# Nanobody variants against an Acidobacteriota DNA primase

The starting design is a 123-residue nanobody (VHH), modelled lying across several strands and neighbouring loops of a DNA primase from unclassified Acidobacteriota. All structures and binding effects described here come from computation, not experiment.

Target sequence, possibly a single domain of the primase: MAEKTLTELLEKLIDAGFSLRSLPAYPRHLATEKYNFVALLEWSKDNHWRQFSAAGLLIDGQIALLMARDGQSLFICKTKEIPADDAMMGQYHQFQHELENVLVAHSNPSAAMIG

Starting nanobody: DVQLVESGGGLVQPGGSLRLSCVASGFTFGDVDMGWVRQAPGKGLEWVSYITDDGETYYADSVEGRFAISRDNAKNTLYLQMNRLKPEDTAVYYCAKEYEEVSASFLEDPDIAGQGTQVTVSS

Modelled complex:
């Protein structure tokens, strides 16, 4: 079941313009990437594919998480910080929206009509 | 023999406050970065807050301004002050320490050794 549905998921991700990546820093998860944003994928106990955690900005093979400090949004991993301007935030939300549509459509084909 | 013992959770009404604690043992607490992750029912892990070994703090956008992370290295204890709690904050909260593998990120495999503490925000 998971192996067959994984093949279908990968086809939908590619059709939606996502790239697939194997990131050395995250060896236990398949990553999907678009707009230089990335998300790790997992097979859930509810028998569907979902995001393992929040999406982030891909920096030097690592996922920088969207975080806030003193009211300013920034993408952060380990020791690197990138301030998140309005354009980055827009692309981040677009990435998340597009990915969520693929994952929902994969788990429930009728939900794909909601768009 | 790393141990992380979370406490301070409970049932609270929207707008209420809770203070979570995590007592650590089995490693040099002051040398590692620490954080809080949470897992809502049926959801994946979500980073809540992060504090470096030298005291810099970071928060998820959804909790920034409401939550405050702190550490007391003399007591090997990590804290999370949670104010103005909302129903969407309902989750099991886990204390996590710096991931020591080559990846240098605790996103994929945070070192969660405790059982967590349940926070339920409901009217």
């Amino acid at each position: 079941m998971a192996e067959k549905t994984l093949t279908e998921l990968l086809e939908k991700l590619i059709d939606a313009g996502f790239s697939l990546r194997s990131l050395p820093a995250y060896p236990r998860h398949l990553a999907t990437e678009k707009y230089n944003f990335v998300a790790l994928l997992e097979w859930s106990k509810d028998n569907h594919w979902r995001q393992f955690s929040a999406a982030g900005l891909l920096i030097d093979g690592q996922i920088a998480l969207l975080m806030a400090r003193d009211g300013q949004s920034l993408f952060i991993c380990k020791t690197k910080e990138i301030p998140a301007d309005d354009a980055m935030m827009g692309q981040y939300h677009q990435f998340q929206h597009e990915l969520e549509n693929v994952l929902v459509a994969h788990s429930n084909p009728s939900a794909a009509m909601i768009g | 023999d790393v141990q992380l013992v979370e406490s301070g959770g409970g049932l609270v009404q929207p707008g209420g406050s809770l203070r979570l604690s995590c007592v650590a043992s089995g490693f040099t607490f002051g040398d590692v970065d620490m954080g809080w992750v949470r897992q809502a029912p049926g959801k994946g892990l979500e980073w809540v807050s992060y504090i470096t070994d030298d005291g810099e703090t970071y928060y998820a956008d959804s909790v920034e301004g409401r939550f405050a992370i702190s550490r007391d290295n003399a007591k090997n204890t990590l804290y999370l002050q949670m104010n103005r709690l909302k129903p969407e904050d309902t989750a099991v909260y886990y204390c996590a320490k710096e991931y020591e593998e080559v990846s240098a990120s605790f996103l994929e495999d945070p070192d969660i050794a405790g059982q967590g503490t349940q926070v339920t925000v409901s009217s």

Numbering is sequential along each chain rather than by an antibody scheme, and residues belong to the nanobody unless marked as the target's. Y58 lies against target M67, R69, L74, I76 and E81, and Y59 pairs its backbone with that of target A68. L45 rests on target F52, and W47 on target L65 and M67. E108 and D109 form salt bridges with target R28. Each variant is compared with its parent, the best design up to that point.

1. S103L replaces a serine that only grazes target Q62. The mutation is predicted to be neutral and is not kept. The leucine reaches target L65, and E108 gains a backbone hydrogen bond to target R28, but these contacts bring no evident advantage.

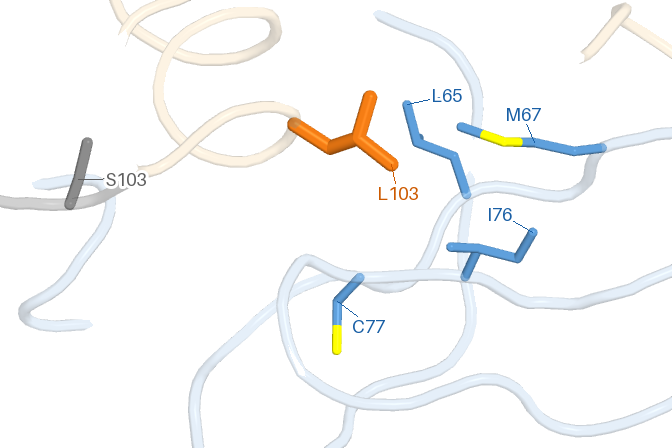
S103L near target L65, M67, I76 and C77, with the old side chain in gray, the new one in orange and target residues in blue. Dashes in these pictures mark polar contacts in a single prediction; the text counts only contacts that most of the models share.

2. Y99V/S105V/D109S changes a tyrosine with no persistent contact, a serine that brushes target Y26 and the aspartate paired with target R28. The calculation disfavors this variant and gives it no reliable pose. Losing the salt bridge may matter, but the mutations cannot be judged separately.

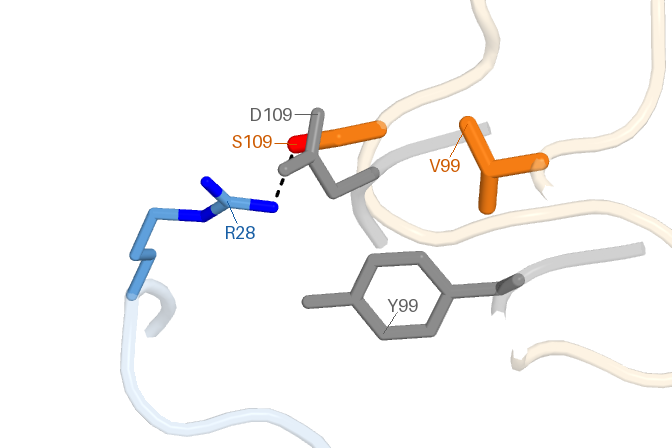
Y99V and D109S, with target R28.

3. Y58G/E108R/D109G removes the ring that lies across the target M67 patch and replaces both acidic partners of target R28. The variant is expected to be a weaker binder, and its placement is uncertain. Lost aromatic packing and a positive charge facing target R28 are both plausible causes.

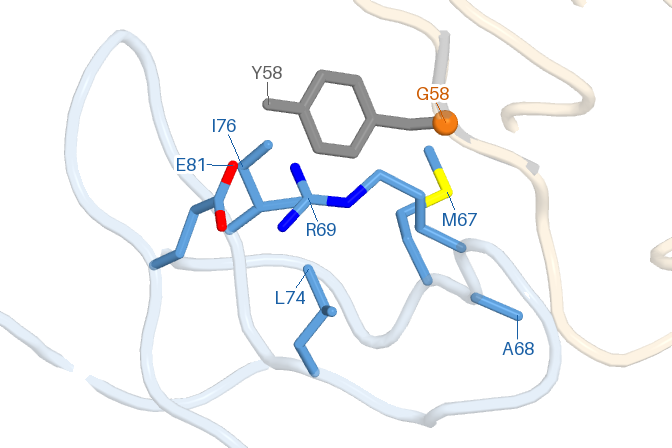
Y58G, overlaid on the parent's pose, with target M67, A68, R69, L74, I76 and E81.

4. D109E lengthens an acid paired with target R28 by one methylene. Predicted binding is about the same, so the starting design remains the parent. The charge is conserved, but the pose is too uncertain to say whether the salt bridge survives.

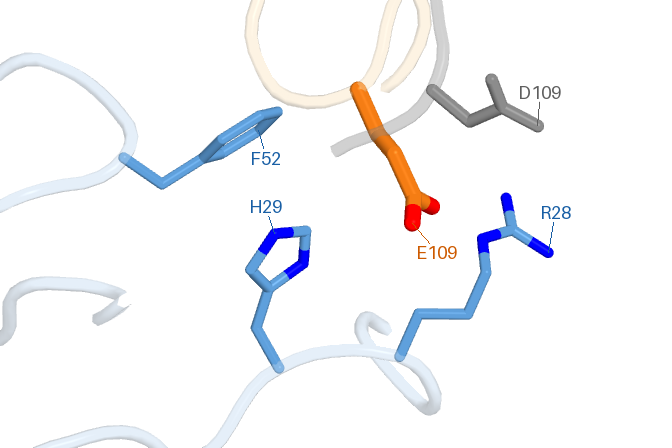
D109E, overlaid on the parent's pose, with target R28, H29 and F52.

5. Y99W enlarges an aromatic residue that has no lasting contact with the target. This variant is a better predicted binder and becomes the parent. W99 settles against target L65, M67 and I76, which suggests that the indole reaches a hydrophobic surface that tyrosine misses in this background.

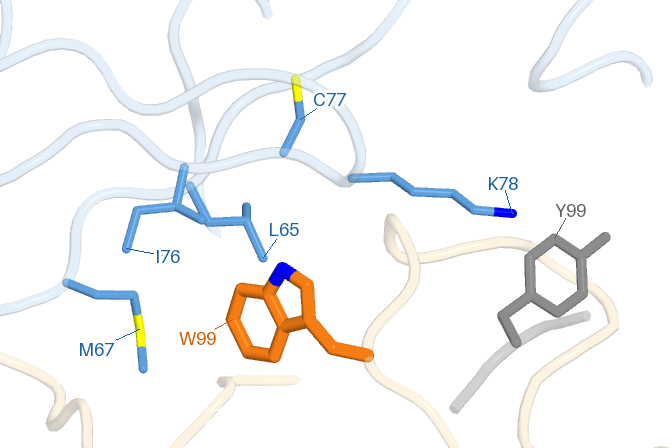
Y99W with target L65, M67, I76, C77 and K78.

6. E56R reverses the charge of a residue that forms a salt bridge with target R69. The mutation is predicted to be beneficial and is carried forward. R56 lies along target R69 and pairs with target E81, while S103 now meets target Y26. Arginine probably suits this spot because its long chain can pack against one neighbour while its charge complements the other.

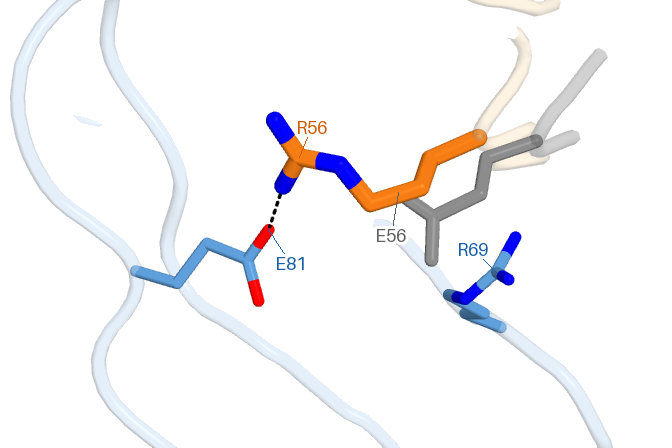
E56R with target R69 and E81.

7. S103L is now made alongside R56 and W99, where the serine rests on target Y26. The result is a poorer predicted binder, and serine stays. The leucine keeps that contact and adds target F52, so the contacts alone do not explain the decline.

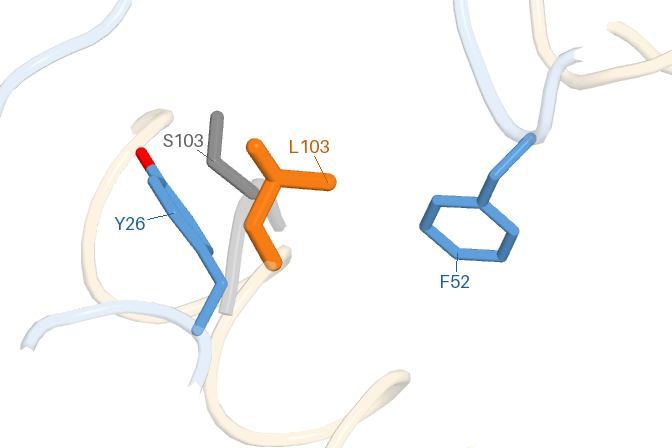
S103L with target Y26 and F52.

8. F29V shrinks a residue that makes no consistent target contact. The calculation has no preference, and the parent is retained. V29 also stays off the target, and W99 loses its contact with target C77 at no apparent cost.

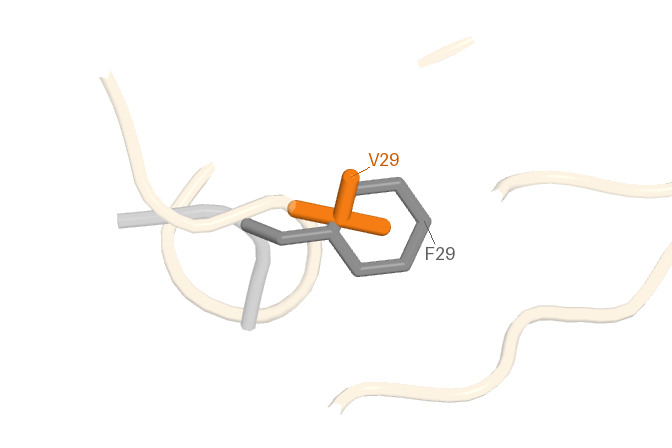
F29V, with no target residue near enough to be drawn.

9. R56E/S103F/E108P replaces the arginine paired with target E81, the serine on target Y26 and the glutamate paired with target R28. The combination is predicted to be deleterious. The pose shifts, and E56 pairs with target R69 but sits near the like charge of target D70. F103 and P108 only skim target K78 and F52, respectively. Undoing E56R probably contributes, given variant 6, though the other mutations may too.

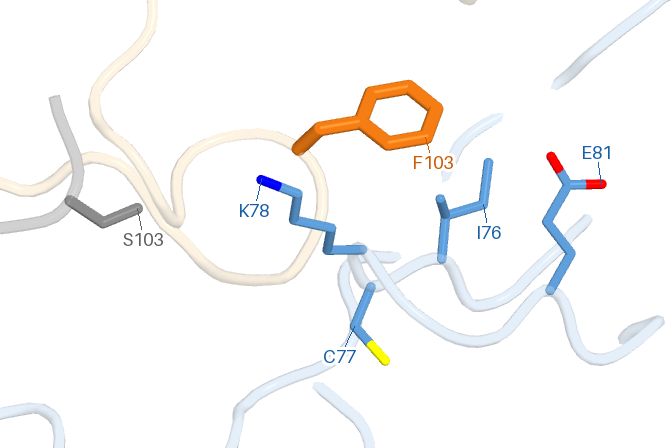
S103F with target I76, C77, K78 and E81.

10. T57W puts a bulky ring on a residue whose backbone forms a hydrogen bond with target R69. A weaker binder is expected. That bond disappears as the nanobody shifts, W99 leaves target I76 and C77, and E98 loses a salt bridge with target K78. A104 and E108 gain contacts with target Y26, apparently too little to make up for the displacement.

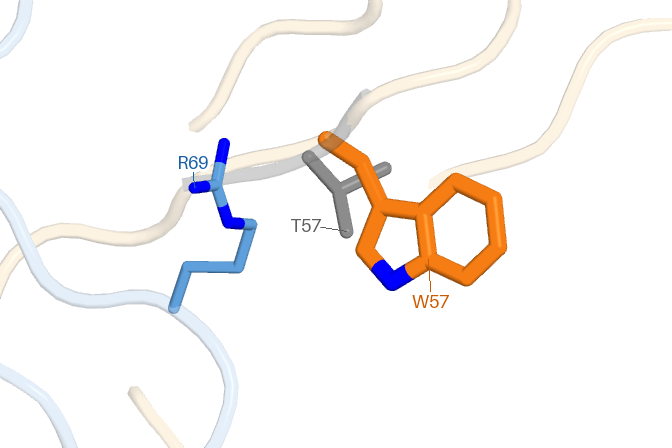
T57W with target R69.

11. R56W substitutes an aromatic ring for the arginine that lies on target R69 and pairs with target E81. The calculation strongly disfavors it. Tryptophan still touches target R69 but cannot form the salt bridge, suggesting that packing alone is not enough here.

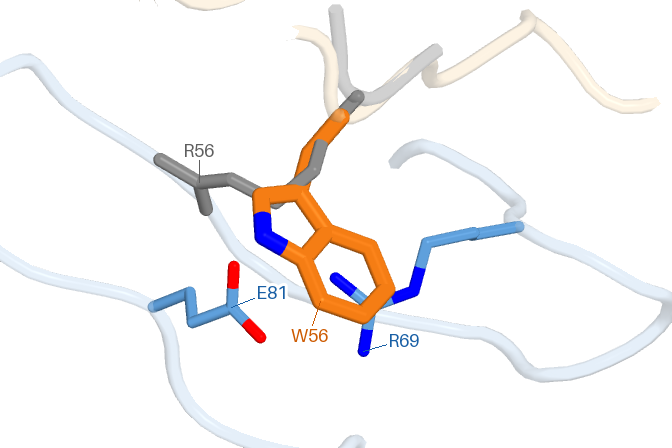
R56W with target R69 and E81.

12. W99Y/S103L/F106G changes the tryptophan on target L65, I76 and C77, the serine on target Y26 and a phenylalanine with no stable contact. This variant is expected to be a much stronger binder and becomes the parent. Y99 now makes hydrogen bonds to the backbone of target I63, I76 and C77 and lies against target L65 and C77. L103 nestles among target Y26, F52 and I63, while G106 lightly touches target R28 and F52. Y99 and L103 give no gain together in variant 1, so removing the phenyl ring may let the loop seat them better. That earlier variant also lacks R56, however, and F106G is never tested alone.

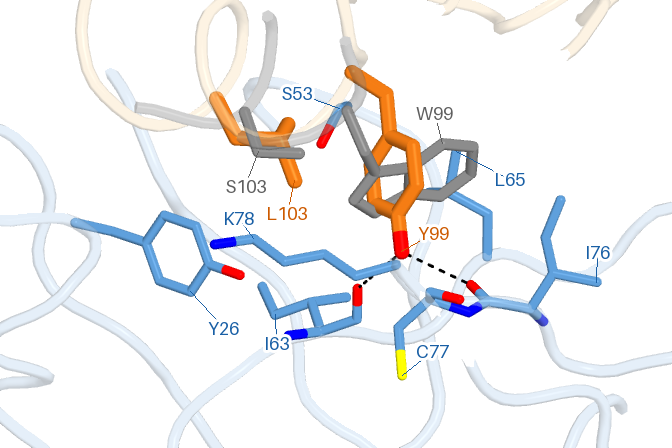
W99Y and S103L with target Y26, S53, I63, L65, I76, C77 and K78.

13. R56K/Y58M/L103V alters the arginine and tyrosine that both bond to target E81, plus the leucine among target Y26, F52 and I63. It is a poorer predicted binder. K56 keeps the salt bridge but lies near the positive target R69, M58 loses target L74 and E81, and V103 trades target I63 for target L40. Hydrogen bonds from T57 to target R69 and from Y99 to target I76 also go. The fit seems looser overall, and no single mutation can be blamed.

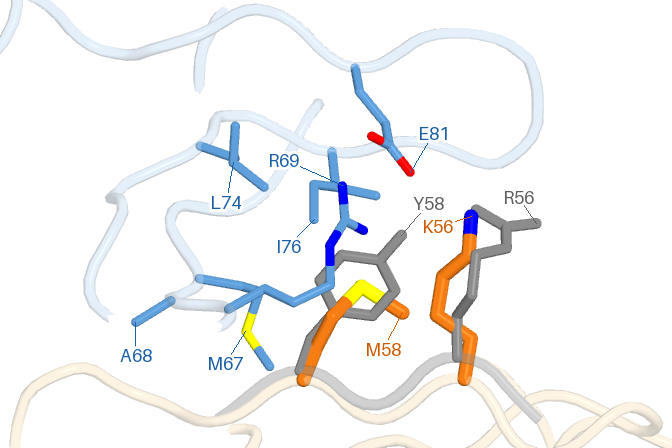
Y58M and R56K with target M67, A68, R69, L74, I76 and E81.

14. D54S removes a negative charge that has no regular target partner. It is predicted to be neutral, and aspartate is retained. The serine likewise stays clear of the target, and the charge of R56 now lies close to that of target R69 without an evident penalty.

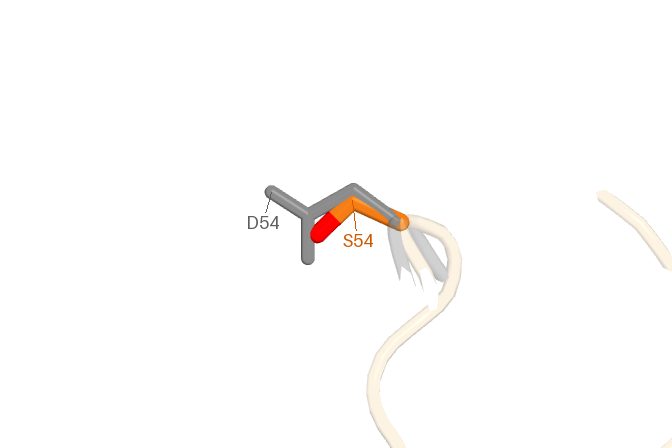
D54S, with no target residue close enough to show.

15. G106Y puts an aromatic ring where glycine grazes target R28 and F52. The mutation is predicted to be strongly deleterious. Y106 finds no lasting contact, the pose moves, and Y99 loses its packing against target L65 and C77 and its hydrogen bond to target I76. New contacts by L103 and E108 do not appear to compensate. This supports the idea that bulk at 106 hinders the seating of the loop.

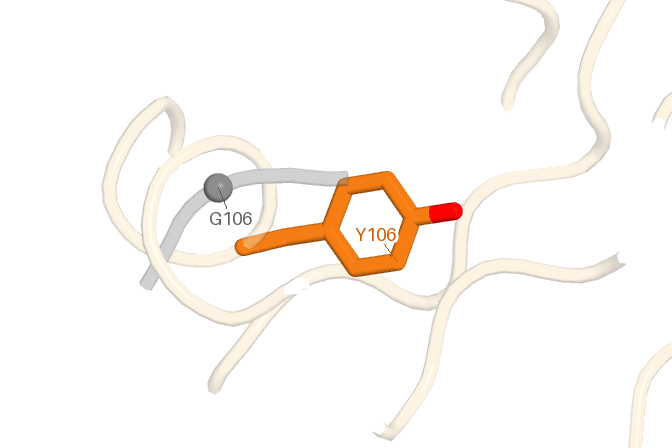
G106Y, with no target residue within drawing range.

16. Y58G/A104R/G106R removes the ring from the target M67 patch and places arginines at positions that lightly touch target R28 and its surroundings. A much weaker binder is expected. G58 only brushes target M67 and A68, and R56 no longer rests on target R69, although W47 and Y50 pick up contacts with target M67. R104 adds little, and R106 faces the like charge of target R28. Lost packing and repulsion may both contribute.

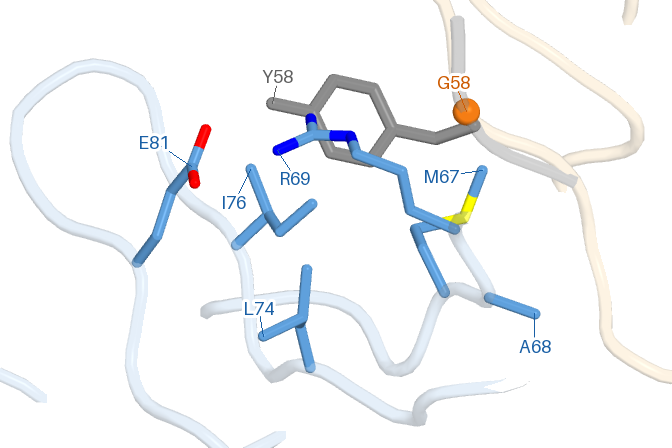
Y58G with target M67, A68, R69, L74, I76 and E81.

17. T57S trims a methyl group from the residue whose backbone bonds to target R69. The calculation rates it level with the parent, which stays. The bond persists, and together with variant 10 this suggests that a small side chain leaves the backbone in position.

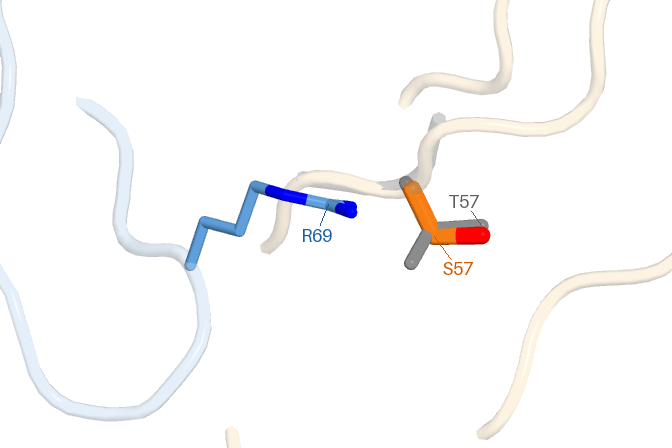
T57S with target R69.

18. S105Y enlarges a residue whose backbone forms a hydrogen bond with target R28. Binding is expected to be essentially unchanged, and the mutation is not kept. Y105 preserves the bond and also leans on target R28, so the backbone interaction may matter more than the side chain.

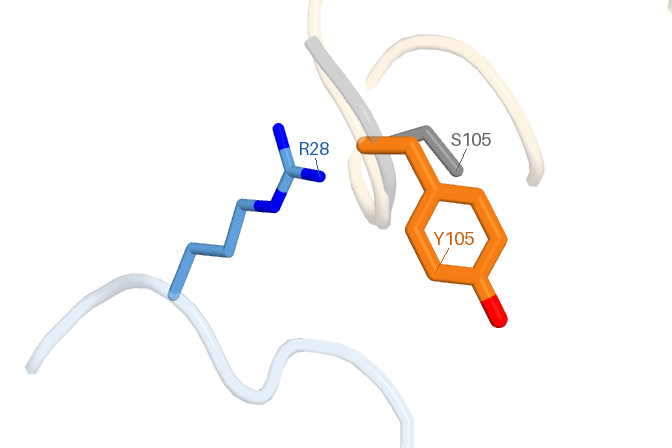
S105Y with target R28.

The best design overall is variant 12, which differs from the start by E56R/S103L/F106G, with position 99 back at tyrosine. It is a far better predicted binder than the starting design, and its interface is modelled with confidence.

Final nanobody: DVQLVESGGGLVQPGGSLRLSCVASGFTFGDVDMGWVRQAPGKGLEWVSYITDDGRTYYADSVEGRFAISRDNAKNTLYLQMNRLKPEDTAVYYCAKEYEEVLASGLEDPDIAGQGTQVTVSS

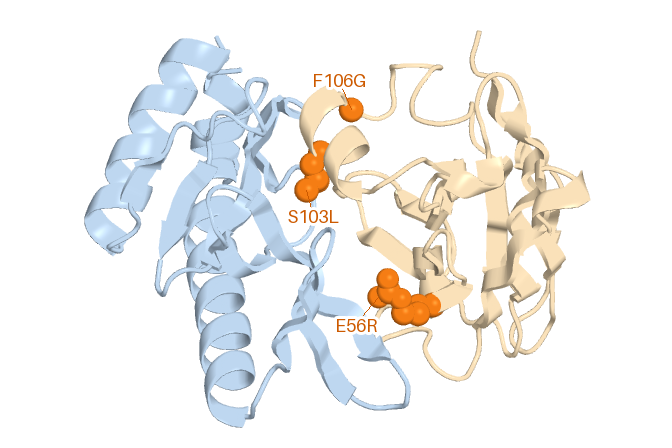
The whole final complex, with the target in pale blue, the nanobody in pale orange and the side chains that differ from the start as orange spheres.

Against this target, the predictions favor tyrosine at 58 to cover the patch around target M67, L74 and I76, and arginine at 56 to pair with target E81. Threonine or serine at 57 preserves the backbone bond to target R69, beside the backbone pairing of Y59 with target A68. L45 and W47, which are not varied, supply hydrophobic contacts with target F52 and L65.

In the long loop, the favored combination is tyrosine at 99 bonding to the target backbone, leucine at 103 against target Y26, F52 and I63, and glycine at 106. These are best treated as a set, since with phenylalanine at 106, tryptophan is preferred at 99 and leucine at 103 brings no benefit. E100 adds a hydrogen bond to target Y26, while the S105 backbone and the acidic E108 hold target R28. The predictions argue against glutamate or tryptophan at 56 and against large rings at 57 or 106. On the less direct evidence of combined mutations, they also discourage removing the ring at 58, dropping the acids near target R28 or placing positive charge beside it.